# Designing a minibinder against an acyl carrier protein

The target is the acyl carrier protein of Cellulomonas wangsupingiae.

Target sequence: MDEVEVKVRTTLARVVPPGVDVPALPADADLVEDVGLDSLRVVALLTGIEDELGVECEPDLLDEPGRRSVRALVEHLSPLVADARGDAARAAGTGDDALRSATVEAEPLVR

Starting binder sequence: MKYSEREQKIKKDFKEFLKDKNPEEVEEAIEILKNAAGGNTERFEQLIEIFIDAVMEIREKRKRK

Computed backbone of the complex, before any changes:
Amino acid sequence: MDEVEVKVRTTLARVVPPGVDVPALPADADLVEDVGLDSLRVVALLTGIEDELGVECEPDLLDEPGRRSVRALVEHLSPLVADARGDAARAAGTGDDALRSATVEAEPLVR
Amino acid sequence: MKYSEREQKIKKDFKEFLKDKNPEEVEEAIEILKNAAGGNTERFEQLIEIFIDAVMEIREKRKRK
Repeated sequence: MDEVEVKVRTTLARVVPPGVDVPALPADADLVEDVGLDSLRVVALLTGIEDELGVECEPDLLDEPGRRSVRALVEHLSPLVADARGDAARAAGTGDDALRSATVEAEPLVR
Repeated sequence: MKYSEREQKIKKDFKEFLKDKNPEEVEEAIEILKNAAGGNTERFEQLIEIFIDAVMEIREKRKRK
């Protein structure tokens, strides 16, 4: 499972009303109409995702139909996470060769 | 301290949530925010500060009616 999706679902599980089974929730379920998140829970979800991923979401991200699902969130967030990680590596002043050499001996996160 | 644009949006959303809530529902909302923070005490304190501001503002408006 993708790291971004795992963190989105973990955060979502902390904010849903009782009785919602987040592990079984379809990725394209509408979080407002199908799951029933109110504006309080939407704020809690977005701020929690920002903390978990180290990115900034637009505060009105879940206002628009079609962008209110786990799938839509992951699609929106994945480029932001990738850009943030790439920029951080360059800003730290480490060359790609030096970084690549250091990571050759490292296990992938999922391993 | 002065709220950022993000915090101002958060407060606006909390006020919208609070328009039709009774005291029991307000207390339940505090538990929702605590659970959402997932043990991040700084995040919870930040959100609850904004939430209490929104509660107090709604209470003042109700007093004037």

All structures and outcomes described here come from computation, not from experiment.

## Trial 1: D13K + A29G + A37V

What happens when the starting binder receives D13K in helix 1, A29G in helix 2 and A37V in the following loop?

Computed binding goes up, and this design becomes the template. Binder Lys13 keeps the backbone hydrogen bond to target Ser39 and adds a salt bridge to target Asp63, which aspartate cannot make. Binder Gly29 largely loses contact with target Leu40, while Val37 trades a faint contact with target Arg14 for packing against Thr47. Binder Lys9 also gains salt bridges to target Glu58 and Asp60, and binder Arg6 a hydrogen bond to the backbone of target Cys57. The charge reversal plausibly suits this acidic patch, but no replacement can be credited alone.

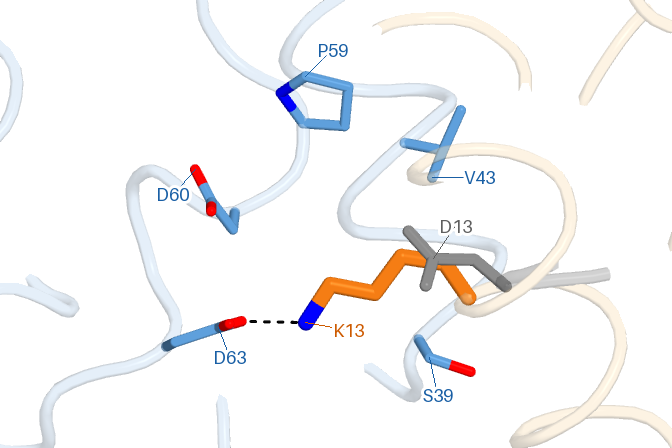
D13K, with the old side chain in gray, the new one in orange, and target Ser39, Val43, Pro59, Asp60 and Asp63 in blue. Each close-up shows one of several predicted models, with close polar atoms joined by dashes; a bond that most other predictions lack is treated as absent in the text.

## Trial 2: F14R

How does the template respond to F14R in helix 1?

Computed binding drops sharply, so Phe14 stays. The binder's phenylalanine rests against target Leu40 and Val43, whereas arginine finds no lasting partner. Binder Arg43 also loses its packing against target Thr47. A charged group is probably a poor match for the hydrophobic surface that the ring covers.

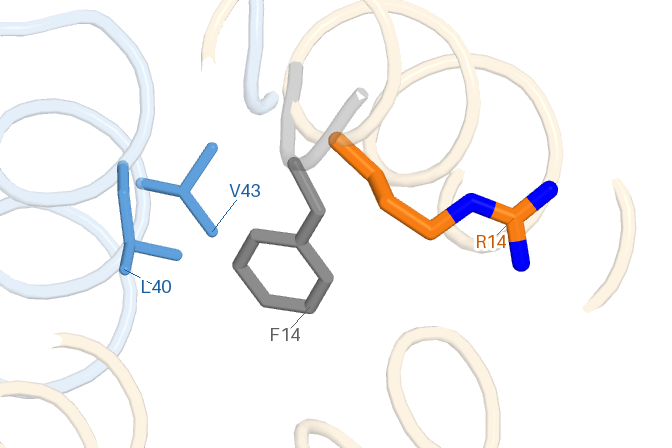
F14R beside target Leu40 and Val43.

## Trial 3: R6S + I10V + F17M

What is the effect of R6S + I10V + F17M, all in helix 1?

The combination lowers computed binding and is set aside. Binder Ser6 still touches target Pro59 but lacks arginine's salt bridge to Glu50 and hydrogen bond to the Cys57 backbone. Binder Val10 keeps target Val43 and Pro59 as partners. Binder Met17 lies against target Ser39 and Leu40, without the former Asp38 contact or backbone hydrogen bond to Ser39. The lost polar interactions may explain the decline, though the individual effects cannot be separated.

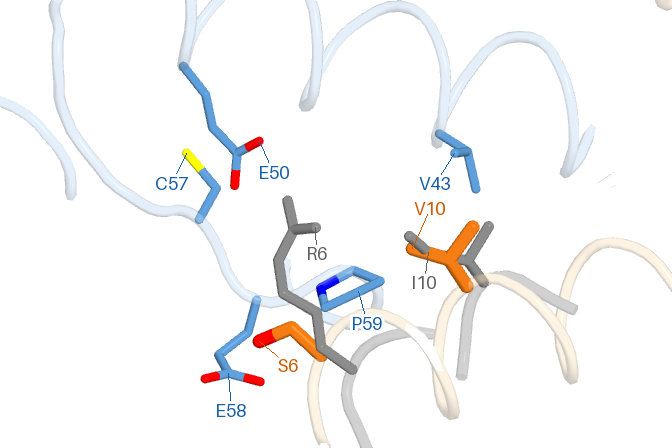
R6S and I10V with target Val43, Glu50, Cys57, Glu58 and Pro59.

## Trial 4: M1S

What does M1S, at the binder's N-terminus, do?

It raises computed binding, and Ser1 joins the template. Neither methionine nor serine stays in touch with the target, so the contacts do not explain the gain.

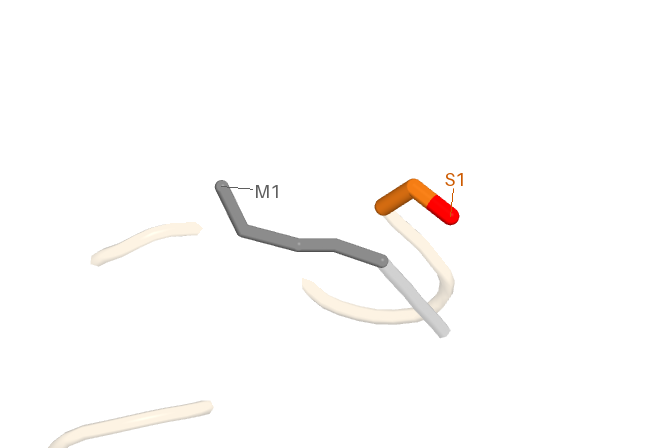
M1S, with no target residue near enough to draw.

## Trial 5: F14L

How does F14L in helix 1 compare with the template?

Computed binding is about level, and the template keeps Phe14. Leucine covers target Leu40 and Val43 as phenylalanine does, although binder Lys13 no longer presses against target Ser39. Set beside the arginine result, this suggests that hydrophobic character matters more here than an aromatic ring.

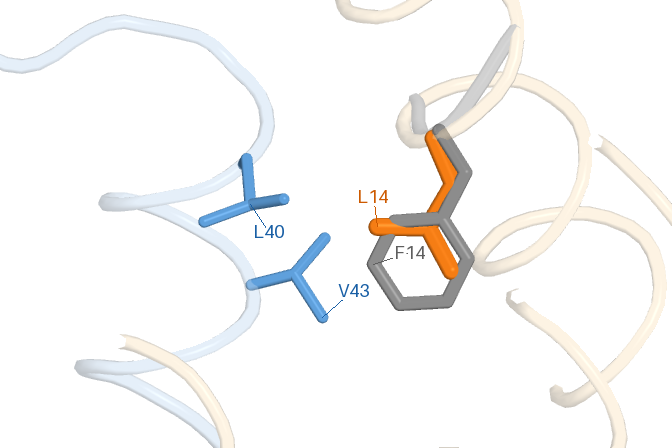
F14L next to target Leu40 and Val43.

## Trial 6: F17Y + A36W + R43Y

What follows from F17Y + A36W + R43Y, one replacement in each helix?

Computed binding goes down, and none is carried forward. Binder Tyr17 retains target Asp38 and Leu40, but both it and binder Lys13 lose their backbone hydrogen bonds to target Ser39, which now bonds with binder Glu16. Binder Trp36 spreads over target Val15, Ala44 and Gly48 while giving up the backbone hydrogen bond to Arg14. Binder Tyr43 leans on target Asp51, replacing arginine's Thr47 contact and Glu50 salt bridge. The added aromatic bulk may disturb the polar contacts, but the blame cannot be assigned to one position.

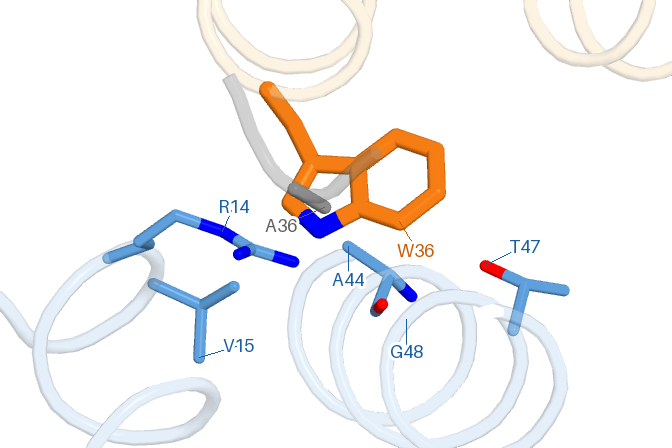
A36W among target Arg14, Val15, Ala44, Thr47 and Gly48.

## Trial 7: R43H

Where does R43H, in helix 3, leave computed binding?

It stays about where it was, and the template is unchanged. Histidine keeps the contact with target Thr47 and exchanges the Glu50 salt bridge for packing and a hydrogen bond with Asp51. One polar interaction may be compensating for the other.

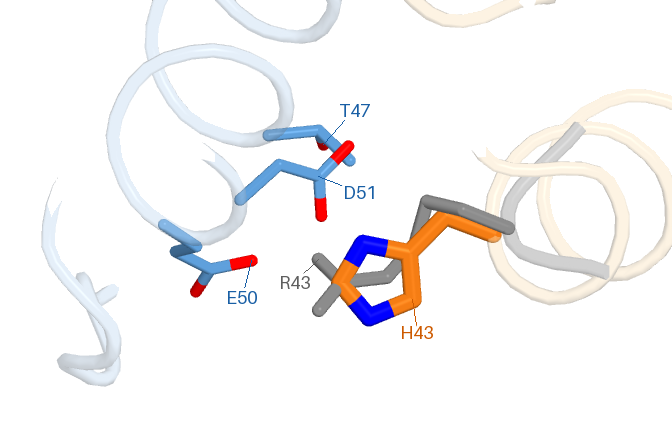
R43H with target Thr47, Glu50 and Asp51.

## Trial 8: F14M

How does the binder fare with F14M in helix 1?

There is little change in computed binding, so Phe14 remains. Methionine reaches target Leu40 but not Val43. Other contacts also lapse, including the salt bridge from binder Arg6 to target Glu56, without evident cost. Keeping a nonpolar side chain against target Leu40 may be what separates methionine and leucine from arginine.

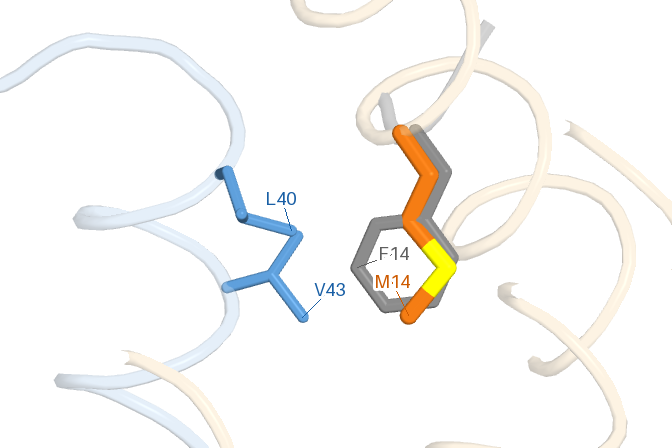
F14M alongside target Leu40 and Val43.

## Trial 9: R6K

What comes of R6K, which exchanges one positive side chain for another in helix 1?

Computed binding rises, and Lys6 enters the template. Like arginine, lysine forms salt bridges with target Glu50 and Glu56, donates a hydrogen bond to the Cys57 backbone and touches Pro59. Only the packing against Glu56 disappears. Positive charge appears to suit this acidic site, but such similar contacts do not show why lysine does better.

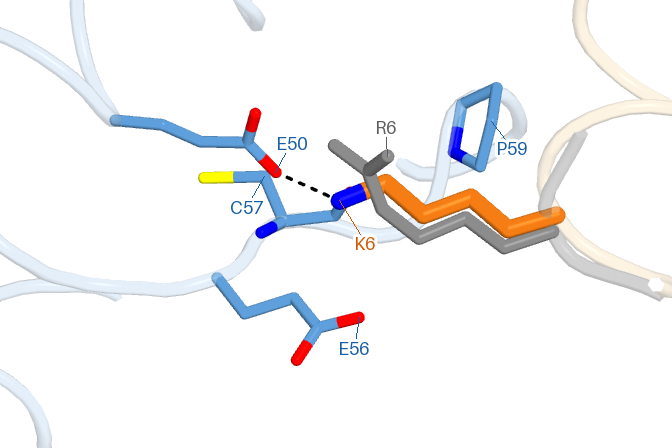
R6K with target Glu50, Glu56, Cys57 and Pro59.

## Trial 10: R43K

What does the same exchange do in helix 3, as R43K?

Computed binding holds roughly steady, and Arg43 is retained. In the current template, this arginine lies against target Thr47 and pairs with Glu50 and Asp51. Lysine keeps only the Glu50 salt bridge. As with histidine, the exact set of contacts here does not seem critical.

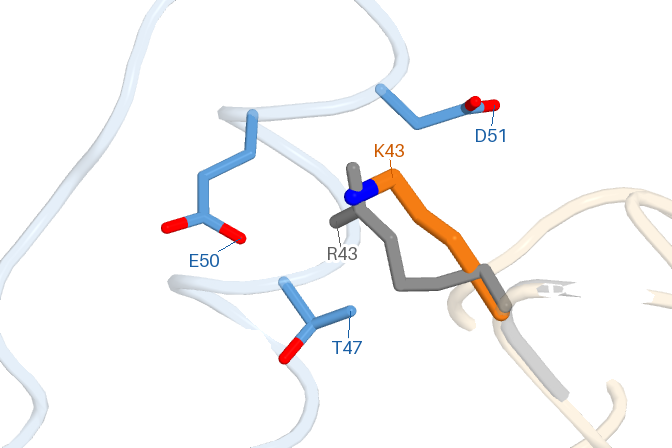
R43K near target Thr47, Glu50 and Asp51.

## Trial 11: L33V

How does L33V in helix 2 affect the design?

It brings computed binding down, so the template keeps Leu33. Leucine spans target Leu40 and Ala44, while valine reaches only Leu40. The shorter side chain probably fills this hydrophobic space less well, and its branching close to the backbone is also less favorable in a helix.

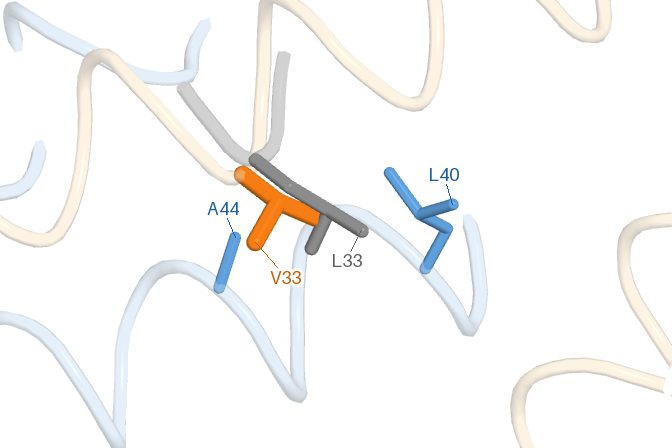
L33V beside target Leu40 and Ala44.

## Trial 12: G38P

What is the result of G38P, in the loop between helices 2 and 3?

Computed binding goes up, and Pro38 is carried forward. Glycine has no persistent contact with the target, whereas proline sits against target Arg14. Neighboring binder Val37 also gains a contact with target Asp51. Proline may help both by adding packing surface and by restricting the loop to a suitable shape.

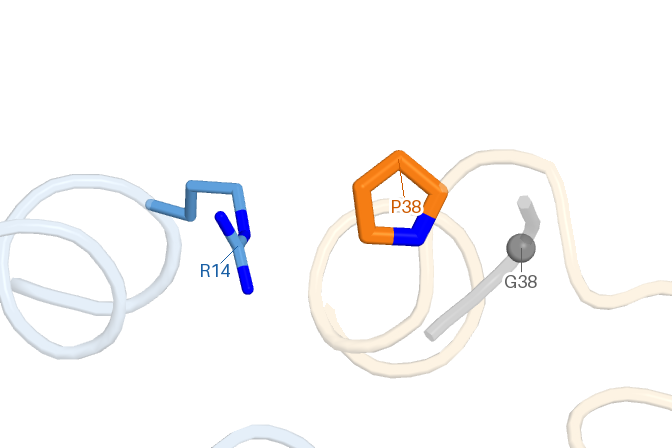
G38P next to target Arg14.

## Trial 13: G29F

What happens with G29F in helix 2?

Computed binding hardly moves, and Gly29 stays. Phenylalanine settles against target Leu40, which glycine only grazes. Several binder side chains already surround that leucine, so further coverage may add little.

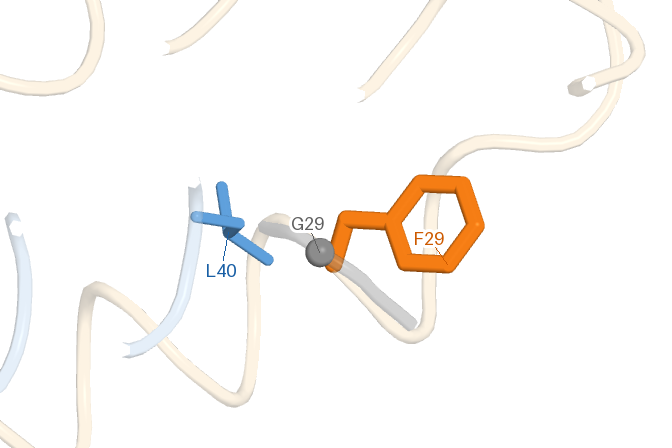
G29F with target Leu40.

## Trial 14: E27A

How does E27A, also in helix 2, turn out?

Computed binding is much the same, and the replacement is not kept. Neither glutamate nor alanine engages the target consistently, which fits a position outside the interface.

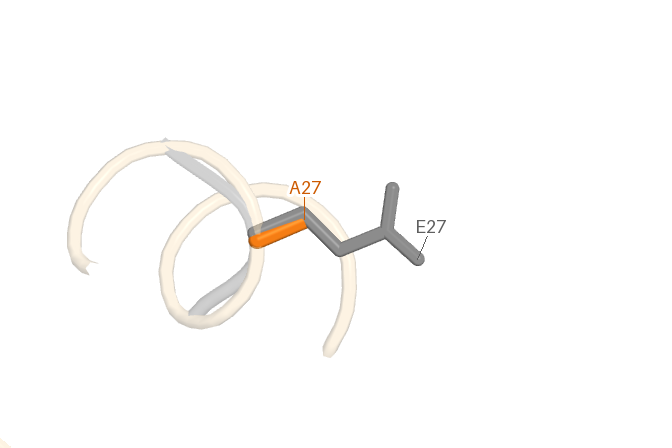
E27A, with no target residue close enough to show.

## Trial 15: E16D

What effect does E16D have in helix 1?

It leaves computed binding essentially unchanged, and Glu16 remains. Both acidic residues merely brush target Ser39, so shortening the side chain probably has little to disturb.

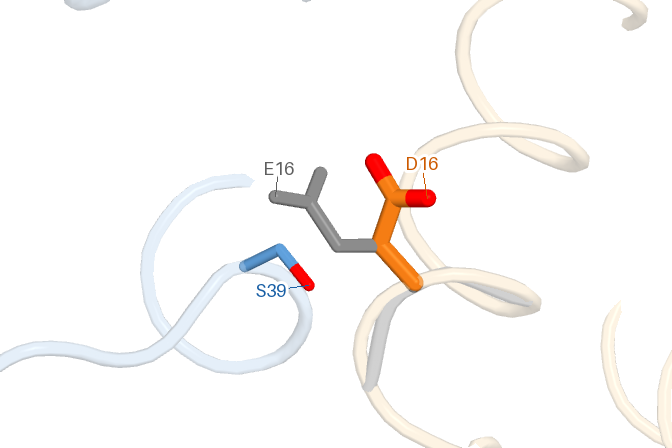
E16D near target Ser39.

## Trial 16: N35A

How does the template respond to N35A in helix 2?

Computed binding shows no clear shift, so Asn35 is kept. Both residues form a hydrogen bond to target Arg14 through the binder's backbone, which likely explains why the side-chain amide is dispensable.

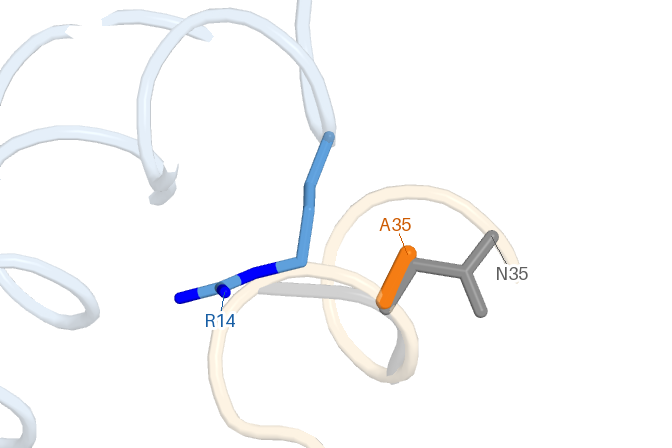
N35A beside target Arg14.

## The final design

The best design is the template from trial 12, carrying M1S + R6K + D13K + A29G + A37V + G38P. Its computed binding is far above that of the starting binder, and its interface is predicted with confidence.

Final binder sequence: SKYSEKEQKIKKKFKEFLKDKNPEEVEEGIEILKNAVPGNTERFEQLIEIFIDAVMEIREKRKRK

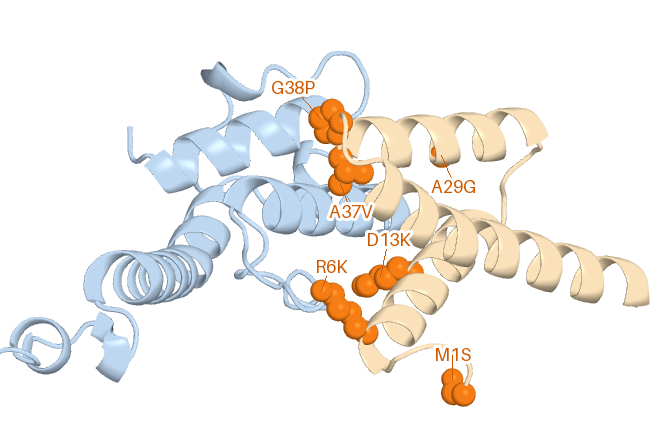
The whole final complex, with the target in pale blue, the binder in pale orange and the side chains that differ from the start as orange spheres.

## What this target wants from a binder

The predictions favor hydrophobic cover over target Leu40, Val43 and Ala44, supplied by binder Ile10, Phe14, Phe17, Ile32, Leu33, Ala36 and Phe51. Binder position 14 accepts phenylalanine, leucine or methionine, while position 33 does better with leucine than with valine.

Beside this patch, the predictions favor long, positive side chains facing the target's acidic residues. Binder Lys6 pairs with target Glu50 and Glu56, binder Lys9 with target Glu58 and Asp60, and binder Lys13 with target Asp63. Of these, only Lys6 is tested alone. Binder position 43, near target Glu50 and Asp51, does about equally well with arginine, lysine or histidine.

The favored design also keeps backbone hydrogen bonds from binder positions 13 and 17 to target Ser39, and from positions 35 and 36 to target Arg14. Proline is preferred to glycine at binder position 38, and serine to methionine at position 1, the latter for no visible reason.

The clearest thing to avoid is arginine at binder position 14. The predictions also discourage shortening Leu33 to valine and, as combinations, R6S + I10V + F17M and F17Y + A36W + R43Y, both of which give up polar contacts around the hydrophobic center.